The starting design was a 67-residue minibinder that lay against the ribonuclease P protein component from Eubacteriales, using two helices and the loop between them. All structures and binding effects described here were computed, and none was measured experimentally.

Target sequence: MKFTTSLKKNHEFKRVYTRGKSVASSHVVLYCLKNGYNANRLGITVGSKVGNAVIRNRVRRRLKEIYRISEDMFSKGWDLVLVSRVRAGEADFKEIRSDFLQVAAKLGLVKQPGLKKEC

Starting binder sequence: QNKEEIMELIEKAFKEFMKKAEENDEDLSEDELQEVIDTFVEALDEVEDGKFTEESFADFLKFLNIQ

Predicted starting complex, target first:
């Protein structure tokens, strides 16, 4: 990743869930909170009902990869939490990625090509 | 649609729970936070599957200590 580190501490996840904005889709829910850094932080939460540890680890890796390949499109300065829904356990990679990009755009996290960054 | 409205209520209840926990200076452990997230996501899934009822919503609120 180029400008994104892991959101690791429990209180950081809690702050994003408590104070952040969110948009839900069929495969994922995305939370975002302005952080004041010139960087992003990404946390990933996989629901326990998605499957066993093997399945949950696969979903986690796929969500991280979906963000990684899309990182350049994102504005900086956001704490992000990406939550899997159960449907993500059996979904195609492209379906999850499509949902992810859609919810990110709805939250205003995707940079506009050659445009102002005003809200 | 009812689904969208119910899902918004679930999202608001989850956020209200998190705000209440912060205000009460409750330190949710990683496991406790996971349980709350699991409950929230399961509620969303039940709505989308057409399985969510008024009883399901009441149970969700009881788990979150909201009503």
């Amino acid at each position: 990743m180029k400008f994104t580190t892991s959101l690791k501490k429990n209180h950081e996840f809690k702050r994003v869930y408590t104070r952040g904005k969110s948009v839900a889709s069929s495969h994922v829910v995305l939370y975002c909170l302005k952080n004041g850094y010139n960087a992003n932080r990404l946390g990933i939460t996989v629901g326990s009902k998605v499957g066993n540890a093997v399945i949950r680890n696969r979903v986690r890796r796929r969500l991280k990869e979906i963000y990684r390949i899309s990182e350049d499109m994102f504005s900086k300065g956001w704490d992000l939490v990406l939550v899997s829904r159960v449907r993500a356990g059996e979904a195609d990679f492209k379906e999850i990625r499509s949902d992810f990009l859609q919810v990110a755009a709805k939250l205003g996290l995707v940079k506009q090509p050659g445009l102002k960054k005003e809200c | 649609q009812n689904k969208e409205e119910i899902m918004e209520l679930i999202e608001k209840a989850f956020k209200e729970f998190m705000k209440k926990a912060e205000e009460n200076d409750e330190d949710l452990s990683e496991d406790e936070l996971q349980e709350v997230i699991d409950t929230f996501v399961e509620a969303l899934d039940e709505v989308e599957d057409g399985k969510f009822t008024e009883e399901s919503f009441a149970d969700f609120l009881k788990f979150l200590n909201i009503q």

The binder's Phe14, Met18, Leu33 and Ile37 gathered around target Tyr17. Helix 1 ran past target Thr18, Arg19 and Gly20, while the loop met target Asn10 and Lys14. Along helix 2, binder Gln34 and Asp38 hydrogen-bonded to target Val46 and Ser48, respectively. Acidic binder residues then paired with basic target residues: Glu42 with Lys49, Asp45 with Arg85, Glu48 with Arg85 and Arg87, and Asp49 with Arg87.

Each variant was made from, and compared with, the parent sequence, meaning the best design at that point. Mutations always refer to the binder.

## Variant 1: Ile37Val

The Ile37Val mutation was predicted to spare affinity for the target. In helix 2, valine rested against target Tyr17 as isoleucine had, suggesting that a slightly smaller hydrophobic side chain could serve beside this ring. The parent sequence was kept.

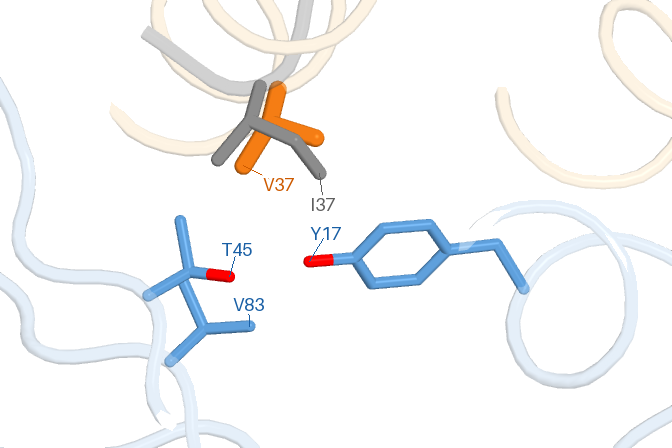
Ile37Val is shown with the old side chain in gray, the new one in orange, and target Tyr17, Thr45 and Val83 in blue. Here and below, any dashes link polar atoms that lie close in one sampled model; only those that persist from model to model count as bonds in the text.

## Variant 2: Glu42Gln/Leu44Tyr/Asp49Gln

In terms of predicted binding, Glu42Gln/Leu44Tyr/Asp49Gln made the binder inferior to the parent sequence. Neutralizing the helix 2 acids removed salt bridges to target Lys49 and Arg87. Tyr44 leaned on target Arg85 but lacked leucine's backbone hydrogen bond to it. New hydrogen bonds from binder Glu11 to target Ser22 and Tyr31 evidently did not compensate, although the loss could not be assigned to any single mutation.

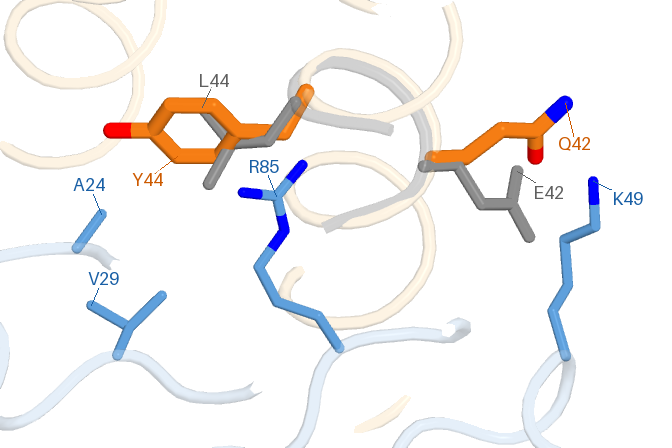
Leu44Tyr and Glu42Gln are shown with target Ala24, Val29, Lys49 and Arg85.

## Variant 3: Leu44Phe

Computational scoring of Leu44Phe against the target placed it far below the parent sequence. The backbone of binder Leu44 had hydrogen-bonded to target Arg85, but with phenylalanine the binder could not be placed reliably. A rigid ring may have fitted poorly here, though the earlier tyrosine-containing variant had kept a pose, so bulk alone was an incomplete explanation.

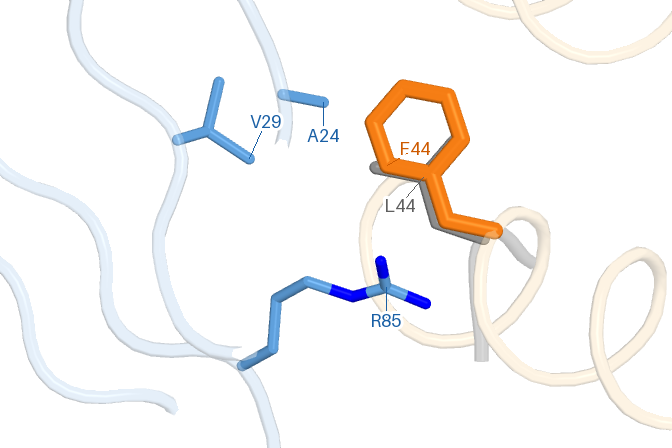
Leu44Phe is shown with target Ala24, Val29 and Arg85.

## Variant 4: Glu30Tyr

Binding to the target was modelled for the Glu30Tyr variant, and the result was a loss relative to the parent sequence. Glu30, at the start of helix 2, had packed against target Asn10, whereas tyrosine only grazed it. The flexible acid probably suited this polar spot better than an aromatic ring did.

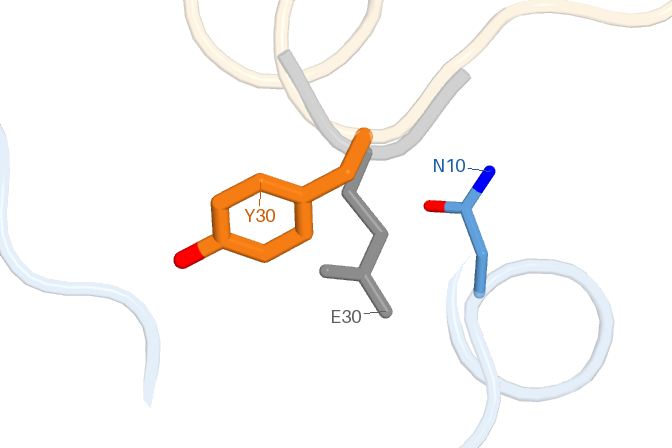
Glu30Tyr is shown with target Asn10.

## Variant 5: Lys19His/Asp27Glu/Leu44Arg

The Lys19His/Asp27Glu/Leu44Arg mutations were predicted to compromise affinity severely. The original residues, in helix 1, the loop and helix 2, had engaged target Thr18, Lys14 and Arg85, respectively, and the variant had no dependable binding mode. An arginine near target Arg85 could have introduced charge repulsion, but its effect was not separated from the other changes.

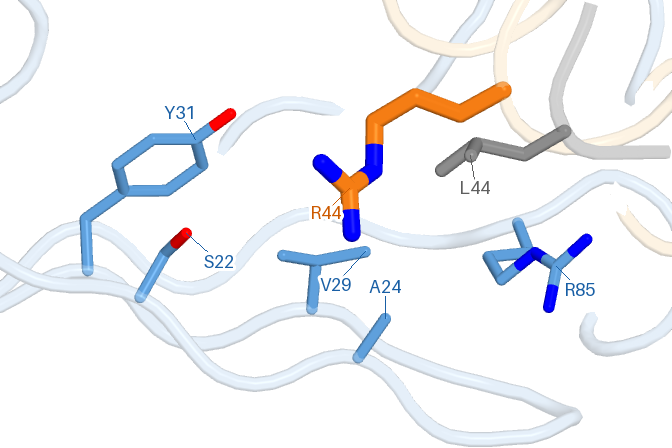
Leu44Arg is shown with target Ser22, Ala24, Val29, Tyr31 and Arg85.

## Variant 6: Val41Leu

For binding the target, Val41Leu was expected to make the binder superior to the parent sequence. Valine in helix 2 had lain against target Arg85, while leucine packed against target Val83. The extra carbon probably let the side chain reach a better-matched, nonpolar partner. Val41Leu was carried forward.

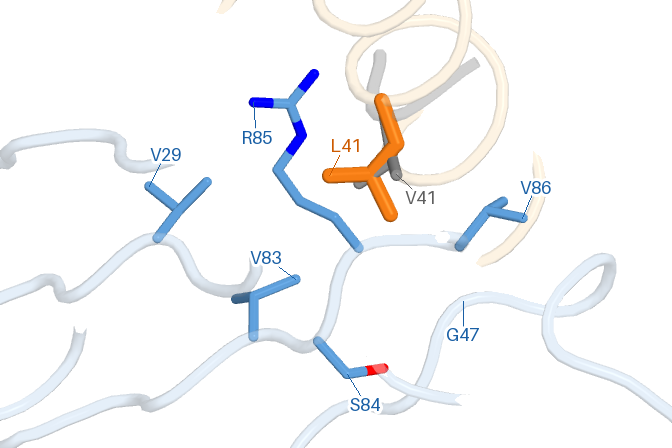
Val41Leu is shown with nearby target residues, including Val29, Val83 and Arg85.

## Variant 7: Phe40Met

Scoring of Phe40Met placed its predicted binding above that of the parent sequence. Both side chains at this helix 2 position only brushed target Tyr31, so the contacts did not explain the gain. Flexible methionine may have altered packing within the binder. Phe40Met was carried forward.

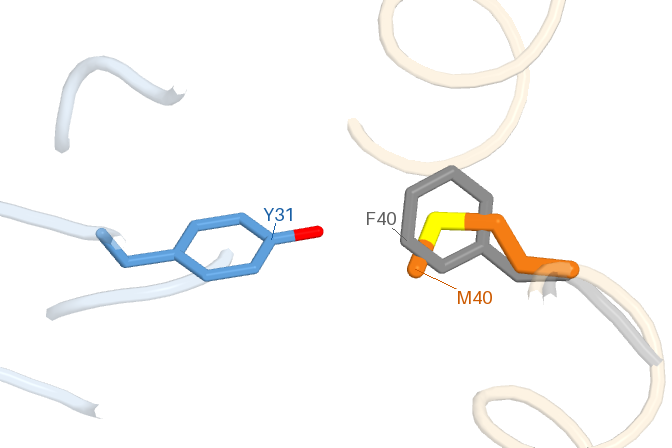
Phe40Met is shown with target Tyr31.

## Variant 8: Lys19Gln

When binding was computed for the Lys19Gln variant, the result was parity with the parent sequence. Glutamine preserved the packing between this helix 1 position and target Thr18, which apparently did not require a positive charge. The mutation was not retained.

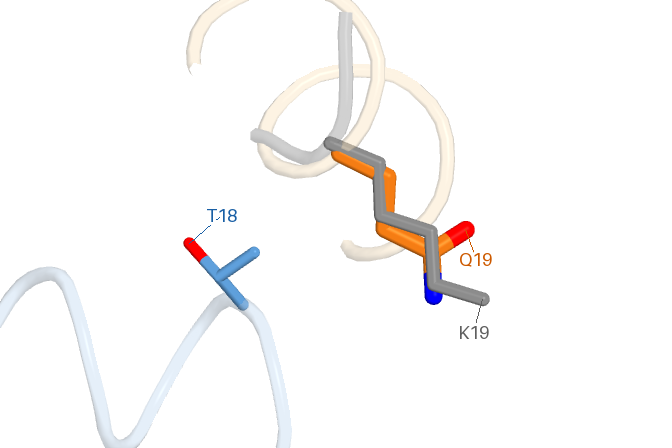
Lys19Gln is shown with target Thr18.

## Variant 9: Leu28Asp/Leu41His/Glu48Gln

The Leu28Asp/Leu41His/Glu48Gln mutations sharply compromised predicted affinity. In the parent sequence, the Leu28 backbone had bonded to target Asn10 and Lys14, Leu41 had met target Val83, and Glu48 had engaged target Ser26, Arg85 and Arg87. No trustworthy arrangement emerged for the variant. Making two hydrophobic positions polar while removing an acid was plausibly too disruptive, but the individual costs remained unknown.

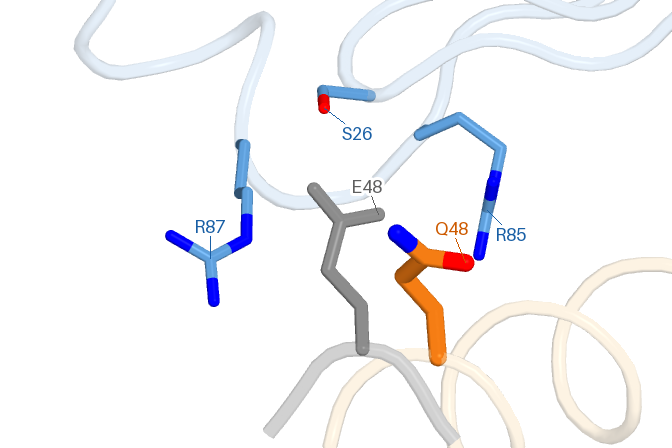
Glu48Gln is shown with target Ser26, Arg85 and Arg87.

## Variant 10: Glu11Arg

In terms of modelled binding, Glu11Arg made the binder superior to the parent sequence. Glutamate in helix 1 had offered only a hydrogen bond to target Ser22. Arginine bonded to both the side chain and backbone of that serine and lay along target Ser22, Val23 and Ala24. Its length and hydrogen-donating guanidinium group probably suited this strand, since a glutamate carboxylate cannot donate to a backbone carbonyl. Glu11Arg was carried forward.

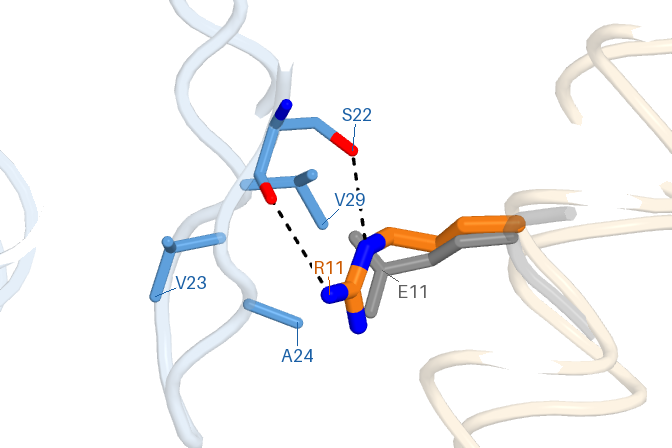
Glu11Arg is shown with target Ser22, Val23, Ala24 and Val29.

## Variant 11: Met7Thr

Computational scoring placed Met7Thr below the parent sequence. This helix 1 position had little direct contact, with methionine skimming target Arg85 and threonine skimming target Ala24. Elsewhere, binder Arg11 and Glu42 lost their packing against target Val23 and Lys49, respectively, and binder Leu28 lost its backbone bond to target Lys14. Threonine is shorter and less favorable in helices, so it may have shifted how the binder sat.

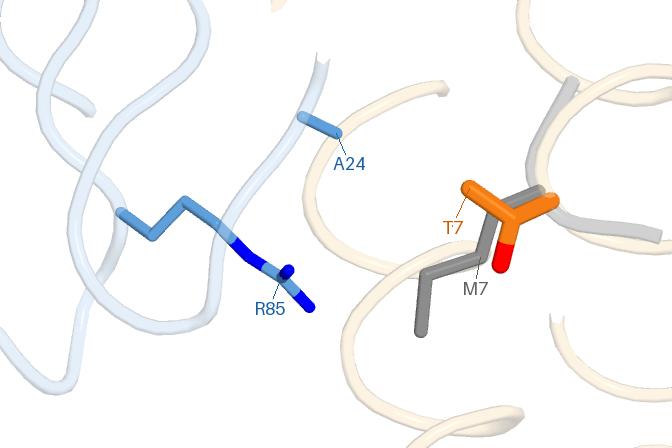
Met7Thr is shown with target Ala24 and Arg85.

## Variant 12: Lys19Gln

Binding was modelled for Lys19Gln with Arg11 now present in the binder, and the result was on par with the parent sequence. Either side chain rested on target Thr18, so the exchange seemed to add nothing. Lysine stayed.

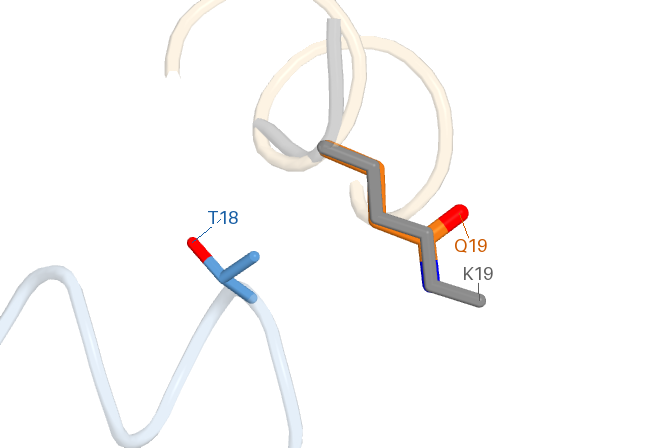
Lys19Gln is shown beside target Thr18.

## Variant 13: Ser29Arg/Glu42Phe/Leu44Met

The Ser29Arg/Glu42Phe/Leu44Met mutations left predicted affinity about unchanged. Arg29 in the loop, like serine, hardly met target Asn10. Phe42 gave up the salt bridge to target Lys49, and binder Leu33 lost its packing against target Lys14. Met44, however, kept the backbone bond to target Arg85 and added packing against that residue and target Val29. Gains and losses may have cancelled, and none of these mutations was kept.

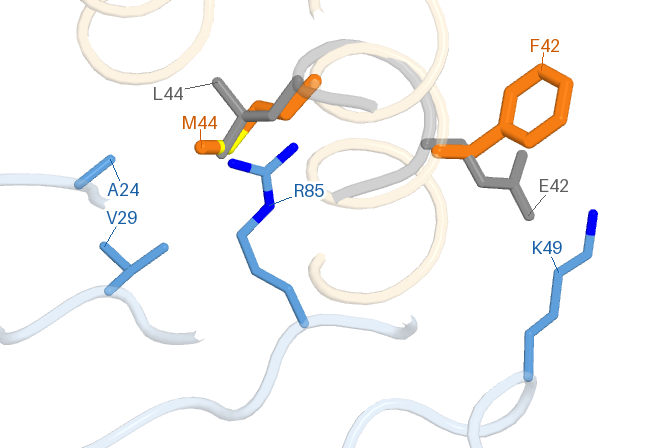
Leu44Met and Glu42Phe are shown with target Ala24, Val29, Lys49 and Arg85.

## Variant 14: Ile37Thr

For binding the target, Ile37Thr was predicted to make the binder inferior to the parent sequence. Packing against target Tyr17 gave way to glancing contact with target Tyr17, Thr45 and Val83, and binder Leu28 lost its backbone bond to target Lys14. Because the similarly shaped valine had been tolerated in an earlier parent, threonine's polar hydroxyl was a likelier cause than its size.

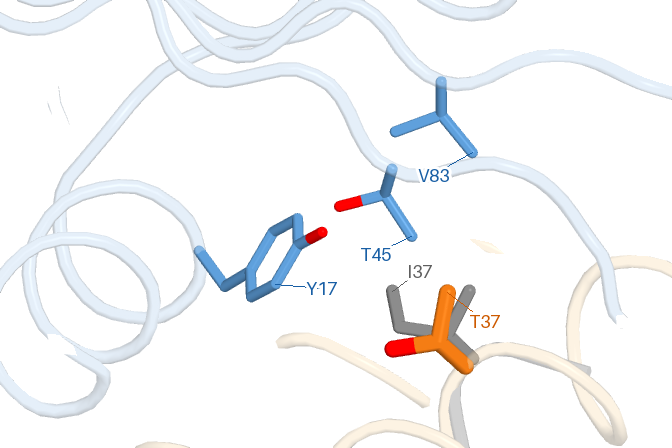
Ile37Thr is shown with target Tyr17, Thr45 and Val83.

## Variant 15: Arg11Lys/Lys15Tyr/Leu28Met

Scoring of Arg11Lys/Lys15Tyr/Leu28Met put its predicted binding far below that of the parent sequence. In helix 1, Lys11 kept the hydrogen bonds to target Ser22 but lost arginine's packing along the strand. Tyr15 still touched target Thr18 but lost contact with target Arg19 and the Gly20 backbone. In the loop, Met28 bonded only to target Asn10, and binder Asp27 lost its salt bridge to target Lys14. These scattered losses probably outweighed new packing between binder Glu22 and target Thr18, though no mutation was tested alone.

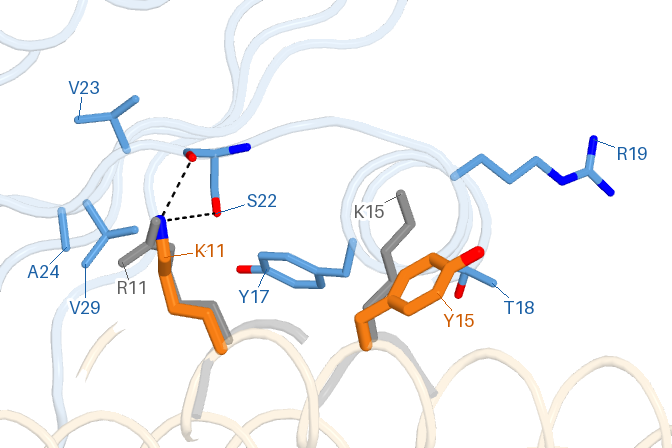
Arg11Lys and Lys15Tyr are shown with target residues including Thr18, Arg19, Ser22, Val23 and Ala24.

## Variant 16: Glu48Asp

Modelling of binding for the Glu48Asp variant indicated parity with the parent sequence. The shorter acid in helix 2 kept the salt bridge to target Arg85 but no longer reached target Ser26 or Arg87, suggesting that those contacts were dispensable at this position. The parent sequence was unchanged.

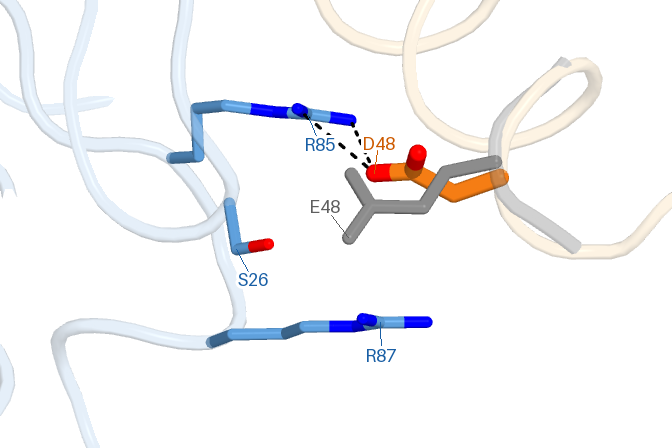
Glu48Asp is shown with target Ser26, Arg85 and Arg87.

## Variant 17: Ser29Asn

The Ser29Asn mutation was expected to spare affinity for the target. Both small polar residues made only marginal contact with target Asn10, consistent with a loop position that contributed little to the interface. Serine was retained.

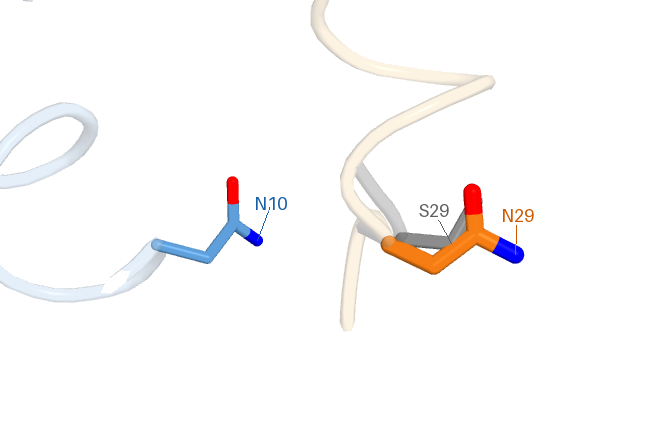
Ser29Asn is shown with target Asn10.

## Variant 18: Glu26Ile/Ala43Met/Glu48Asp

In terms of computed binding, Glu26Ile/Ala43Met/Glu48Asp made the binder superior to the parent sequence. Neither loop position 26 nor helix 2 position 43 had a persistent target contact, before or after. Asp48 kept the salt bridge to target Arg85 and packing against target Arg87, but lost the Arg87 salt bridge and contact with target Ser26. The contacts did not explain the gain. Since Glu48Asp alone had been neutral, one or both of the other mutations probably helped indirectly. All three were carried forward.

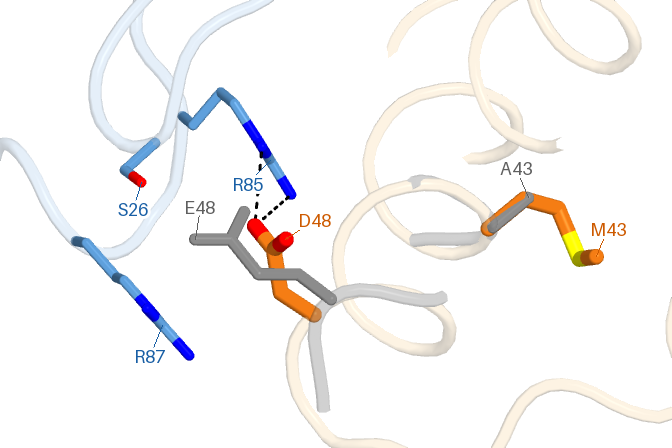
Glu48Asp and Ala43Met are shown with target Ser26, Arg85 and Arg87.

## Variant 19: Lys19Gln

Computational scoring of Lys19Gln placed it level with the updated parent sequence. Glutamine again took over lysine's packing against target Thr18, reinforcing the inference that charge mattered little here. It was not adopted.

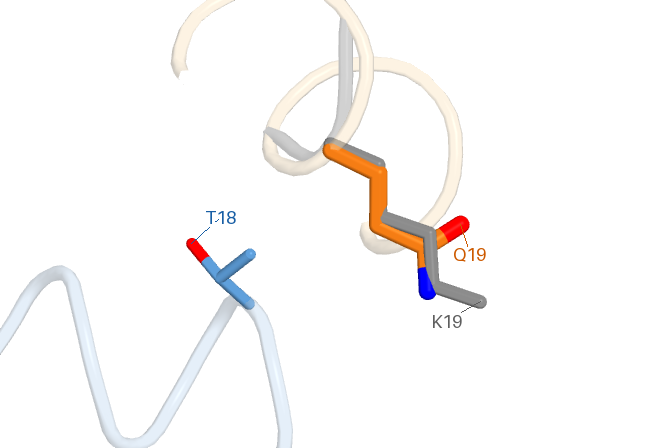
Lys19Gln is shown next to target Thr18.

## The final design

The best design was variant 18, which carried Glu11Arg/Glu26Ile/Phe40Met/Val41Leu/Ala43Met/Glu48Asp relative to the start. Its predicted binding was far better than that of the starting design. The interface was modelled with confidence and also included a salt bridge from binder Glu4 to target Lys106.

Final binder sequence: QNKEEIMELIRKAFKEFMKKAEENDIDLSEDELQEVIDTMLEMLDEVDDGKFTEESFADFLKFLNIQ

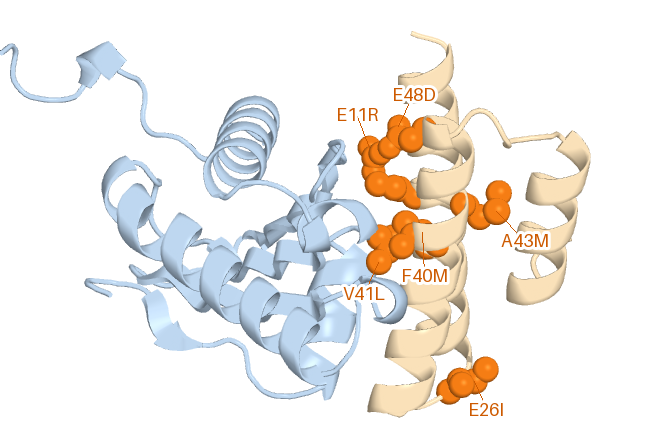
The final complex is shown with the target in pale blue, the binder in pale orange, and side chains that differ from the start as orange spheres.

## What this target wants from a binder

The predictions favored a hydrophobic center, with binder Phe14, Met18, Leu33 and Ile37 around target Tyr17 and binder Leu41 reaching target Val83. Position 37 accepted isoleucine or valine, while position 41 preferred leucine to valine. On helix 1, arginine at position 11 was favored, probably because it combined hydrogen bonding with packing along the target strand. Binder Phe14, Met18 and Leu33, like the hydrogen-bonding Gln34 and Asp38, were never varied, so their importance rested on contacts alone.

Around this center, the favored designs kept acids at binder positions 27, 42, 45, 48 and 49, facing target Lys14, Lys49, Arg85 and Arg87. Either acid served at position 48, and the one at 42 was expendable in one combination. Positions 19 and 29 tolerated the polar replacements tried. Met7, Met40 and the combination containing Ile26 and Met43 were favored even though those residues had little or no target contact.

The predictions argued against threonine at binder positions 7 and 37, tyrosine at 30 and especially phenylalanine at 44, where leucine or methionine appeared safer. They also disfavored combinations that neutralized several acids, made positions 28 and 41 polar, put arginine at 44, or stripped contacts from helix 1 and the loop together.